# Antibody mutations against a heavy metal-associated domain protein

The target is a heavy metal-associated domain protein from Eubacteriales, or one domain of it: MKQYNITGMSCAACQARVEKAVSKLPGVSDCSVSLLTNSMGVEGSANSSDIINAVENAGYGASLRGDGQKSKDNTGTFSQSFSEAEEALKDKETPLLKKGL

The starting binder is an antibody Fv with a heavy chain (HC) and a light chain (LC): VH: QVQLQESGPGLVKPSQTLSLTCSFSGFSLTDSKPAVGWIRQPSGKGLEWLAHIFYNDNAVYNPSLKSRLTISKDTSKNQVSLKITSVTAADTAVYFCARLATVELSFDSWGQGTLVTVSS VL: DIQMTQSTSSLSASVGDRVTITCRASQSIGDDLNWYQQKPGKAVKLLIYWASSLQSGVPSRFSGSGSGTDYTLTISSLQQEDFATYFCQQDYTDAYTFGQGTKLEIK

This is the structural model for those sequences.
Amino acid sequence: MKQYNITGMSCAACQARVEKAVSKLPGVSDCSVSLLTNSMGVEGSANSSDIINAVENAGYGASLRGDGQKSKDNTGTFSQSFSEAEEALKDKETPLLKKGL
Amino acid sequence: QVQLQESGPGLVKPSQTLSLTCSFSGFSLTDSKPAVGWIRQPSGKGLEWLAHIFYNDNAVYNPSLKSRLTISKDTSKNQVSLKITSVTAADTAVYFCARLATVELSFDSWGQGTLVTVSS
Amino acid sequence: DIQMTQSTSSLSASVGDRVTITCRASQSIGDDLNWYQQKPGKAVKLLIYWASSLQSGVPSRFSGSGSGTDYTLTISSLQQEDFATYFCQQDYTDAYTFGQGTKLEIK
Repeated sequence: MKQYNITGMSCAACQARVEKAVSKLPGVSDCSVSLLTNSMGVEGSANSSDIINAVENAGYGASLRGDGQKSKDNTGTFSQSFSEAEEALKDKETPLLKKGL
Repeated sequence: QVQLQESGPGLVKPSQTLSLTCSFSGFSLTDSKPAVGWIRQPSGKGLEWLAHIFYNDNAVYNPSLKSRLTISKDTSKNQVSLKITSVTAADTAVYFCARLATVELSFDSWGQGTLVTVSS
Repeated sequence: DIQMTQSTSSLSASVGDRVTITCRASQSIGDDLNWYQQKPGKAVKLLIYWASSLQSGVPSRFSGSGSGTDYTLTISSLQQEDFATYFCQQDYTDAYTFGQGTKLEIK
């Protein structure tokens, strides 16, 4: 499960649009968006660049979590490490992939 | 399993407020998944979306009617209500409530509709 | 607002025919297009979402296609129970709009 930071999302309608955009992608088996943490967890075989593009095409911002940090010698921005704290929040309520019958 | 049923006054006089209630079962607005909305159809005409409401009371309104519409929910009763102020004959229609499936963003379950006639 | 146009208001067809119903958006809406079926005295039924995805429980003779501005609903072999009014609807913006409907009648 990969975690993403989402920007520009402030309401339940926005959350629904992000979930729709990502759930349409081939290879996405689960998509869970949190308004509380402005984050998204995605399961499946879809690559991160396609996921980010889908969110951006829907009118929002996305970035893969964990960019620029993992080492205590690294003083990169802490905002990019948020996804590691979110691993335990993997959503078990999975929308099924809606690609064809 | 999923069922929605509309309740309304049948007849309303011009300038009054129209109040509608949608009672539903087989799902709940306590989760972050579905929304419930209202769509109307004047006799012999097409469908017009009015409003829908999400679990957190976030509401979306048809911009052409927004000043006259109020949508609300009672999560404990599994009910969603719509008010339309200052009604005219143009508000005579069959009113449907429907579940908005959030992943699909489609109205995947509808009530049978209730007729409201605006007449003096 | 995005206008949805179904240029044909009424179609006549026979059982067994292949039927195509068209819908045009006033701007590009990608695949944010749904199709519904309405019969008198019955609840409206979702047929197609995401322009081409078949809703659970809908017969496989129904299919949807299109992207951008032009969309079609196809019934590959018309059955007696398919005589109804069909509406397209866009969800590209939060101001959802429907086409005016296409009534499919017995020839």

Numbering is sequential along each chain. The site is a helical stretch of the target, with small A12, A13 and A16, polar Q15, and positively charged R17, K20 and K24. HC covers the alanines and Q15, while LC aspartates meet the positive charges.

All structures and effects on binding here are computed from a model's assessment of the interface, not measured. Each mutant is made from, and compared with, the best design so far, called the template.

## HC L to V at position 105, LC D to K at position 31, LC L to I at position 54

Problem: Are these mutations expected to increase affinity for the target?

Solution: No; a decrease is expected, and the template stays. HC L105 rests against target R17 and K20, LC D31 forms a salt bridge with target K24, and LC L54 makes no steady contact. The mutant cannot be placed reliably. Shorter reach at 105 or charge repulsion at 31 could be responsible.

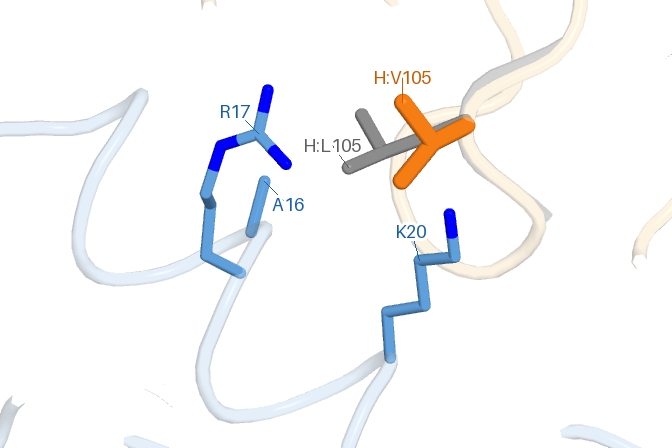
HC L (gray) to V (orange) at position 105, overlaid on the template's pose, with target A16, R17 and K20 (blue). Each close-up shows one of several predicted models, with close polar atoms joined by dashes; the text counts only contacts that most of the models share.

## LC D to V at position 31, LC T to Q at position 93

Problem: Can you tell me, please, whether binding gets worse or better with this pair?

Solution: Worse, by prediction, so neither is kept. Valine lacks the charge that pairs LC D31 with target K24, and glutamine might disturb the hydrogen bond from the LC T93 backbone to target R17. With the mutant's position uncertain, both explanations are inferences.

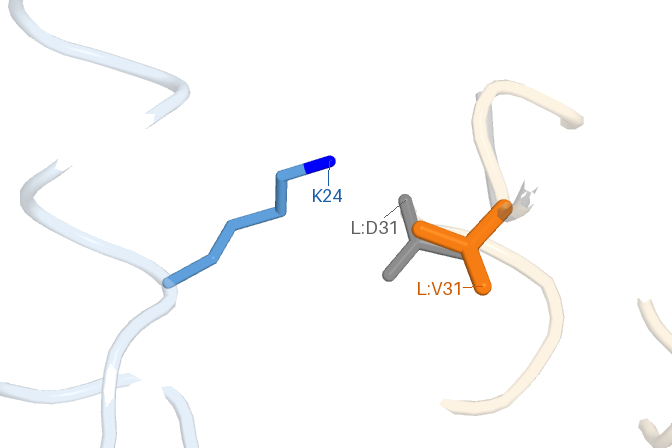
LC D to V at position 31, overlaid on the template's pose, with target K24.

## LC W to N at position 50

Problem: Does this mutation weaken binding?

Solution: Yes, it is predicted to, and tryptophan stays. LC W50, in CDR-L2, lies against target K24. No dependable pose emerges for the mutant, but a small amide probably cannot replace a broad ring alongside lysine's long side chain.

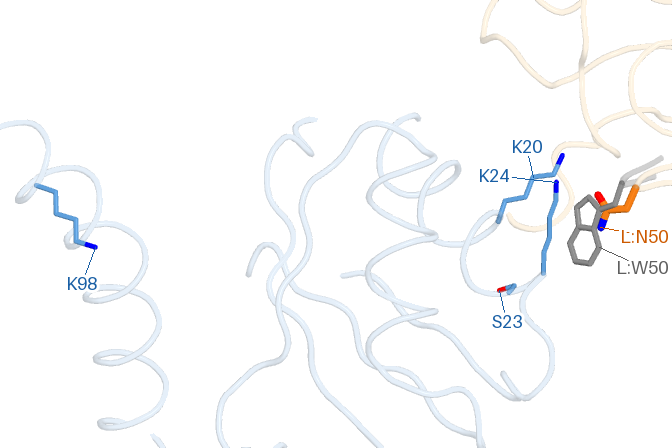
LC W to N at position 50, with target K20, S23, K24 and K98.

## HC S to H at position 32, LC W to D at position 50

Problem: Would you kindly tell me whether this mutant binds more tightly or more loosely than the template?

Solution: More loosely, in the model, so it is dropped. HC S32 only grazes target Q15, whereas LC W50 packs against target K24. The new contacts are unresolved. Losing the ring again is a plausible cause, even with a charge that complements lysine, though histidine may contribute.

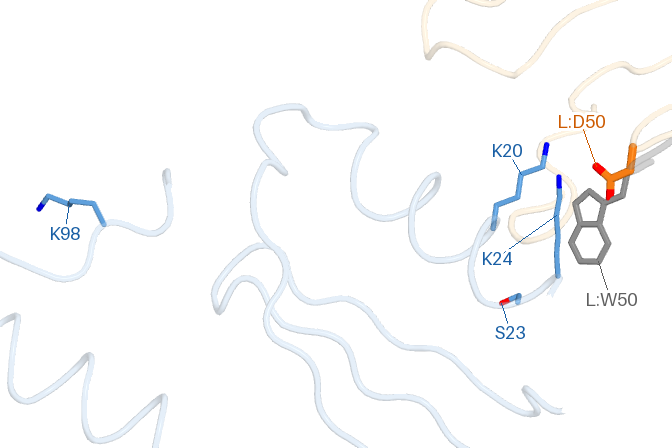
LC W to D at position 50, with target K20, S23, K24 and K98.

## LC D to E at position 31, LC W to Y at position 50, LC D to Y at position 94

Problem: What verdict would you give these mutations?

Solution: Unfavourable; predicted binding goes down, and none is kept. LC D31 and W50 both meet target K24, and LC D94 forms a salt bridge with target R17. The first two mutations preserve charge and aromatic character respectively, while the third removes an arginine partner. That makes position 94 a suspect, without a trustworthy pose to confirm it.

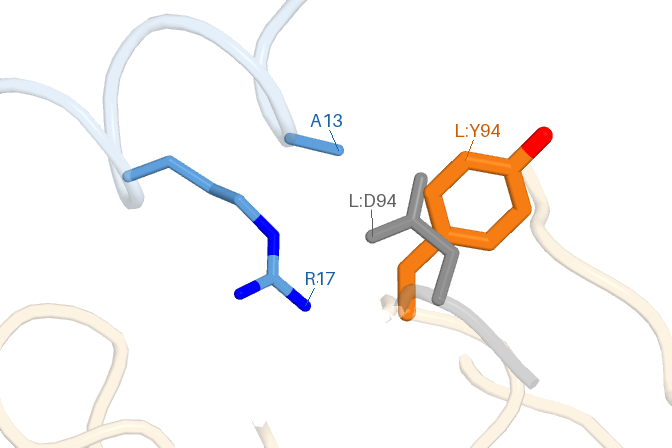
LC D to Y at position 94, overlaid on the template's pose, with target A13 and R17.

## HC N to Y at position 56

Problem: Is tyrosine here expected to increase affinity?

Solution: No; little change is expected, and the template stays. HC N56 brushes target A12 and L35, while tyrosine brushes target Q15. HC K33 gains a hydrogen bond to the target C31 backbone as HC Y55 loses one to Q15, perhaps an even trade.

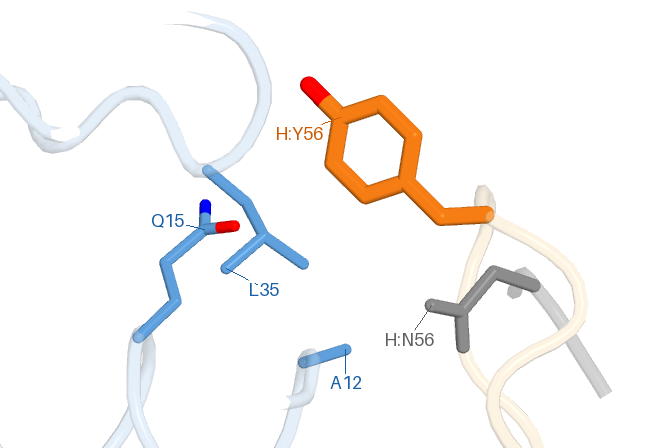
HC N to Y at position 56, with target A12, Q15 and L35.

## HC F to I at position 54

Problem: Does binding get worse or better with isoleucine here?

Solution: Worse, according to the prediction, so phenylalanine stays. HC F54, in CDR-H2, covers target A12 and A13. The mutant has no reliable placement, but a flat ring plausibly fits over these small alanines better than a shorter, branched side chain.

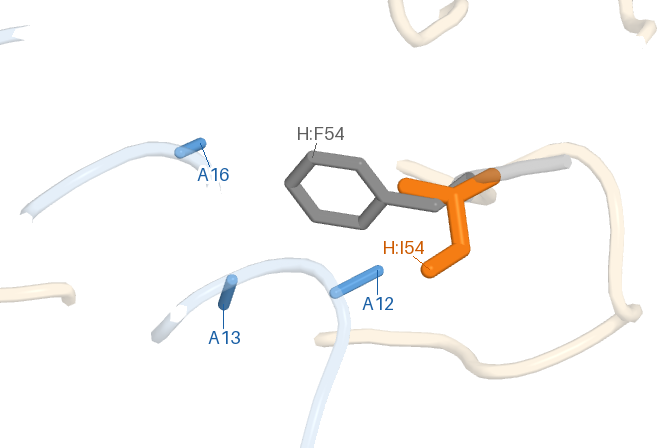
HC F to I at position 54, overlaid on the template's pose, with target A12, A13 and A16.

## LC Y to D at position 49

Problem: Does aspartate here weaken binding?

Solution: Yes, computed binding falls, and tyrosine stays. Contacts do not explain this: framework residue LC Y49 has no steady target partner, and the mutant's pose is uncertain. The ring may support neighbouring LC W50.

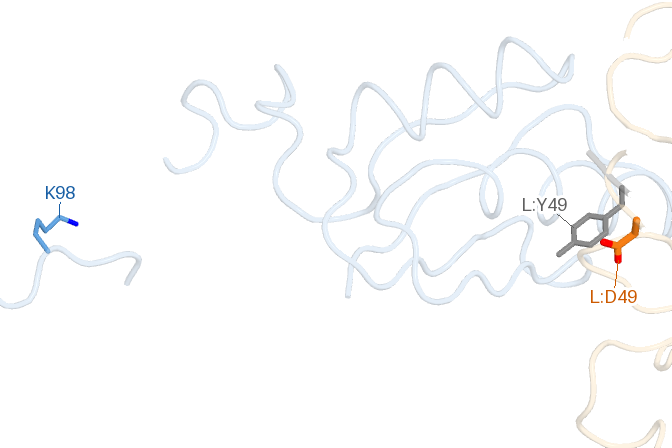
LC Y to D at position 49, with target K98.

## HC S to N at position 32, LC D to E at position 31, LC Y to A at position 92

Problem: Would you tell me whether this mutant binds more tightly or more loosely?

Solution: Neither; it is predicted to bind about as well, and the template stays. HC position 32 still grazes target Q15. LC position 31 loses its salt bridge and packing with target K24, and LC position 92 loses its backbone hydrogen bond to target R17. Possibly in compensation, the LC G30 backbone bonds to K24 and LC D32 packs against target K20.

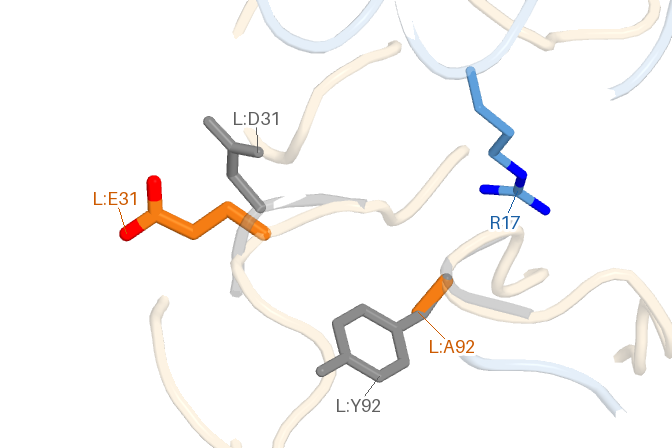
LC Y to A at position 92 and D to E at position 31, with target R17 and the template overlaid on the new pose.

## HC V to T at position 103

Problem: What verdict would you give threonine here?

Solution: Neutral; modelled binding is flat, and valine stays. HC V103, in CDR-H3, lightly touches target K20 and S23. Similarly shaped threonine does likewise and also skims target E19, so its hydroxyl apparently adds little.

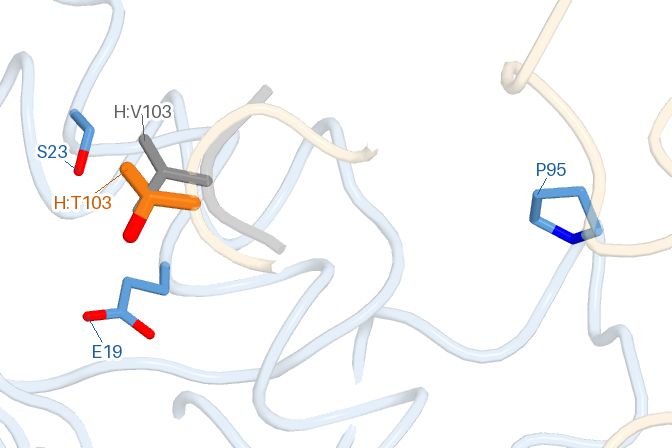
HC V to T at position 103, with target E19, S23 and P95.

## HC N to G at position 58, LC D to E at position 91

Problem: Is this pair expected to increase affinity?

Solution: No; about the same affinity is expected, and neither is kept. Glycine gives up HC N58's packing and hydrogen bond with target A12. LC E91 retains its backbone bond to target R17 and salt bridge to target K20, adding a salt bridge to R17. HC K33 also bonds to the target C31 backbone. Gains and losses may cancel.

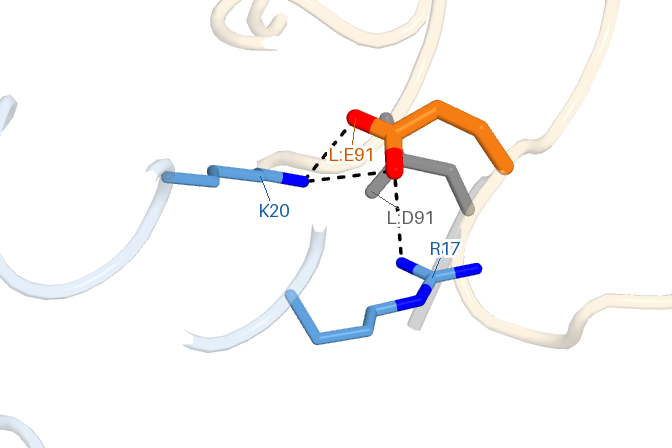
LC D to E at position 91, with target R17 and K20.

## HC N to D at position 58

Problem: Can you tell me whether binding gets worse or better with aspartate here?

Solution: Far better, by prediction, and this mutant becomes the template. Both residues pack against target A12 and hydrogen-bond to its backbone, so contacts alone do not explain the gain. A12 lies at the start of a helix, where exposed backbone NH groups may favor a negative charge over a neutral amide.

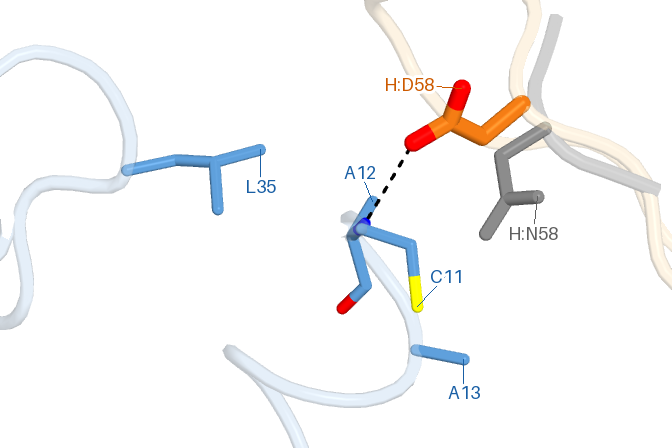
HC N to D at position 58, with target C11, A12, A13 and L35.

## LC T to N at position 93, LC D to P at position 94

Problem: Do these mutations weaken binding?

Solution: Yes, a large loss is predicted, and both are dropped. Target R17 loses its hydrogen bond with the LC T93 backbone and its salt bridge with LC D94. Instead, N93 rests against target K99, and P94 skims target K99 and L101. Proline removes a charge and restricts the backbone, which may help shift CDR-L3 off the arginine.

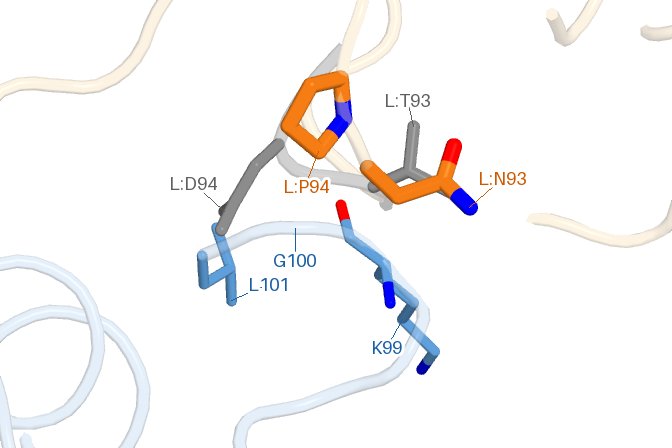
LC T to N at position 93 and D to P at position 94, with target K99, G100 and L101 and the template overlaid on the new pose.

## HC P to V at position 34, HC E to R at position 104

Problem: Would you kindly say whether this mutant binds more tightly or more loosely?

Solution: More tightly, in the model, and it becomes the template. Contacts offer no clear reason. Before and after, HC position 34 has no steady partner and HC position 104 only grazes target K20, while LC W50 loses packing against K20. Either mutation might act through loop shape.

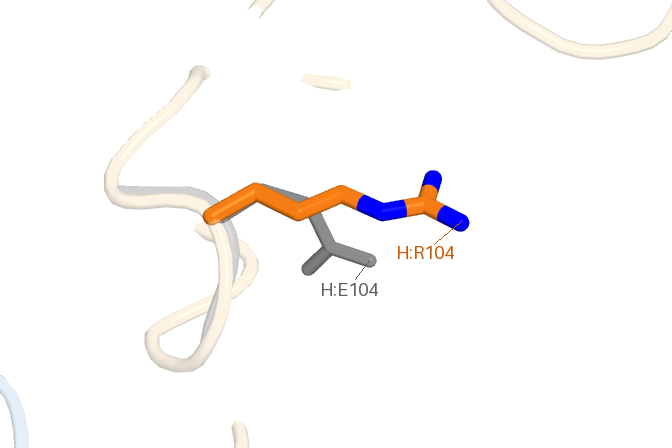
HC E to R at position 104, with no target residue close enough to draw.

## HC F to V at position 54, LC D to T at position 94

Problem: What verdict would you give this pair?

Solution: Strongly unfavourable; predicted binding falls sharply, and the template stays. The mutant lacks both the HC ring over target A12 and A13 and the LC charge paired with target R17. It cannot be positioned with confidence, and either loss could matter.

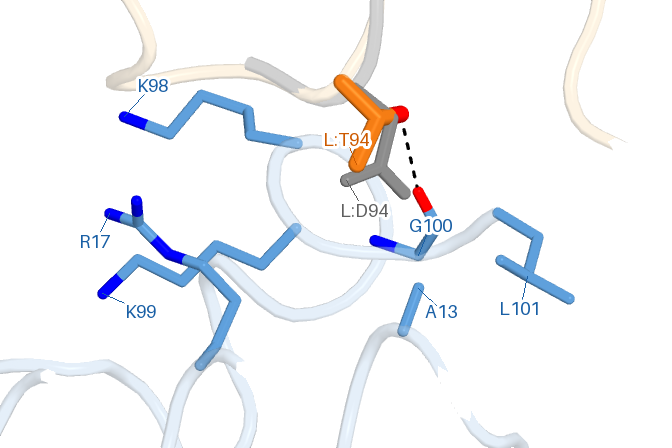
LC D to T at position 94, with target A13, R17 and K98 through L101.

## HC V to A at position 60, HC R to N at position 104, LC Y to W at position 92

Problem: Are these mutations expected to increase affinity?

Solution: Yes, an increase is expected, and all three enter the template. HC position 60 loses a faint contact with target A13, HC N104 still grazes target K20, and LC W92 keeps the backbone bond to target R17. Elsewhere, HC K33 gains packing against target E19 and a salt bridge with target D30, while HC T102 hydrogen-bonds to E19. The benefit may therefore be indirect, and no single mutation can be credited.

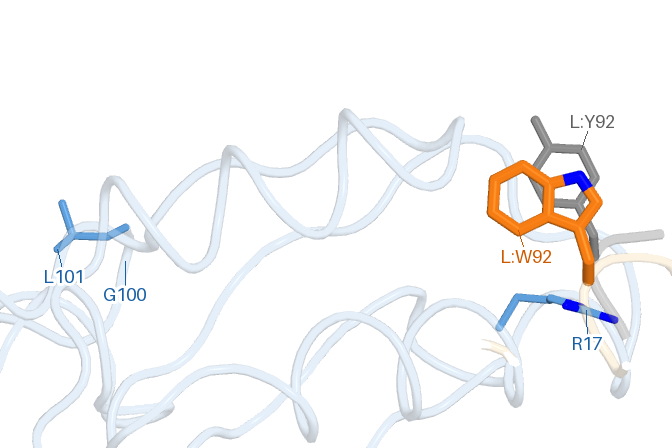
LC Y to W at position 92, with target R17, G100 and L101.

## HC V to P at position 103, HC N to D at position 104

Problem: Can you tell me, please, whether binding gets worse or better with this pair?

Solution: Far worse, as computed, so neither is kept. HC P103 packs against target E19 and K20, which valine only brushes, and HC D104 still grazes K20. However, HC K33 switches its salt bridge from target D30 to E19, and HC Y55 loses its hydrogen bond and packing with target Q15. A stiffer or more acidic CDR-H3 may displace these other loops.

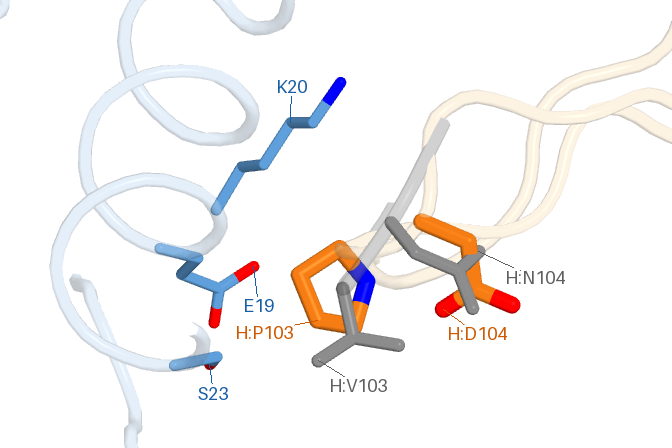
HC V to P at position 103 and N to D at position 104, with target E19, K20 and S23.

## The resulting design

The best design overall is: VH: QVQLQESGPGLVKPSQTLSLTCSFSGFSLTDSKVAVGWIRQPSGKGLEWLAHIFYNDDAAYNPSLKSRLTISKDTSKNQVSLKITSVTAADTAVYFCARLATVNLSFDSWGQGTLVTVSS VL: DIQMTQSTSSLSASVGDRVTITCRASQSIGDDLNWYQQKPGKAVKLLIYWASSLQSGVPSRFSGSGSGTDYTLTISSLQQEDFATYFCQQDWTDAYTFGQGTKLEIK

It differs from the start by HC V34, D58, A60 and N104 and LC W92. It is predicted to bind far better, with a confidently modelled interface.

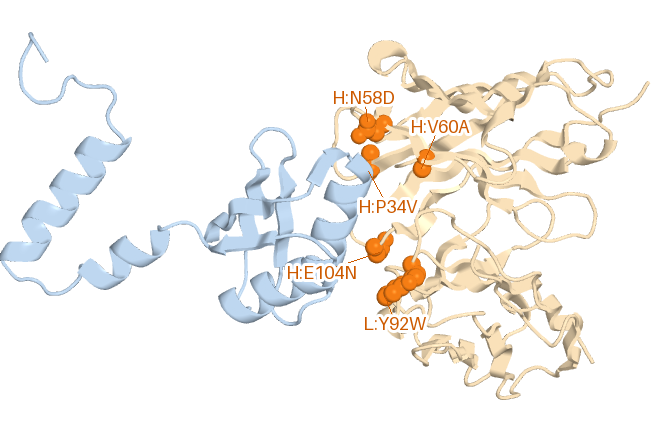
The whole final complex, with the target pale blue, the binder pale orange and side chains differing from the start as orange spheres.

## What this target wants from a binder

Around target A12 and A13, the predictions favor an aromatic ring at HC 54 and aspartate at HC 58, each supported by a single mutation. Along the helix, the best design places HC Y55 against target Q15, HC T102 against A16 and E19, and hydrophobic HC L105 against R17 and K20. Positively charged HC K33 reaches target D30 and C31 on a strand.

For target R17, K20 and K24, the predictions favor acidic side chains at LC 31, 32, 91 and 94, tryptophan at LC 50, and an LC 91 to 93 backbone that hydrogen-bonds to R17. Glutamate appears tolerated at LC 31 and 91.

The predictions argue against replacing the rings at HC 54, LC 49 and LC 50 with smaller side chains. On evidence from combined mutations only, they also discourage removing the negative charge at LC 31 or 94, shortening HC L105, and pairing proline at HC 103 with aspartate at HC 104.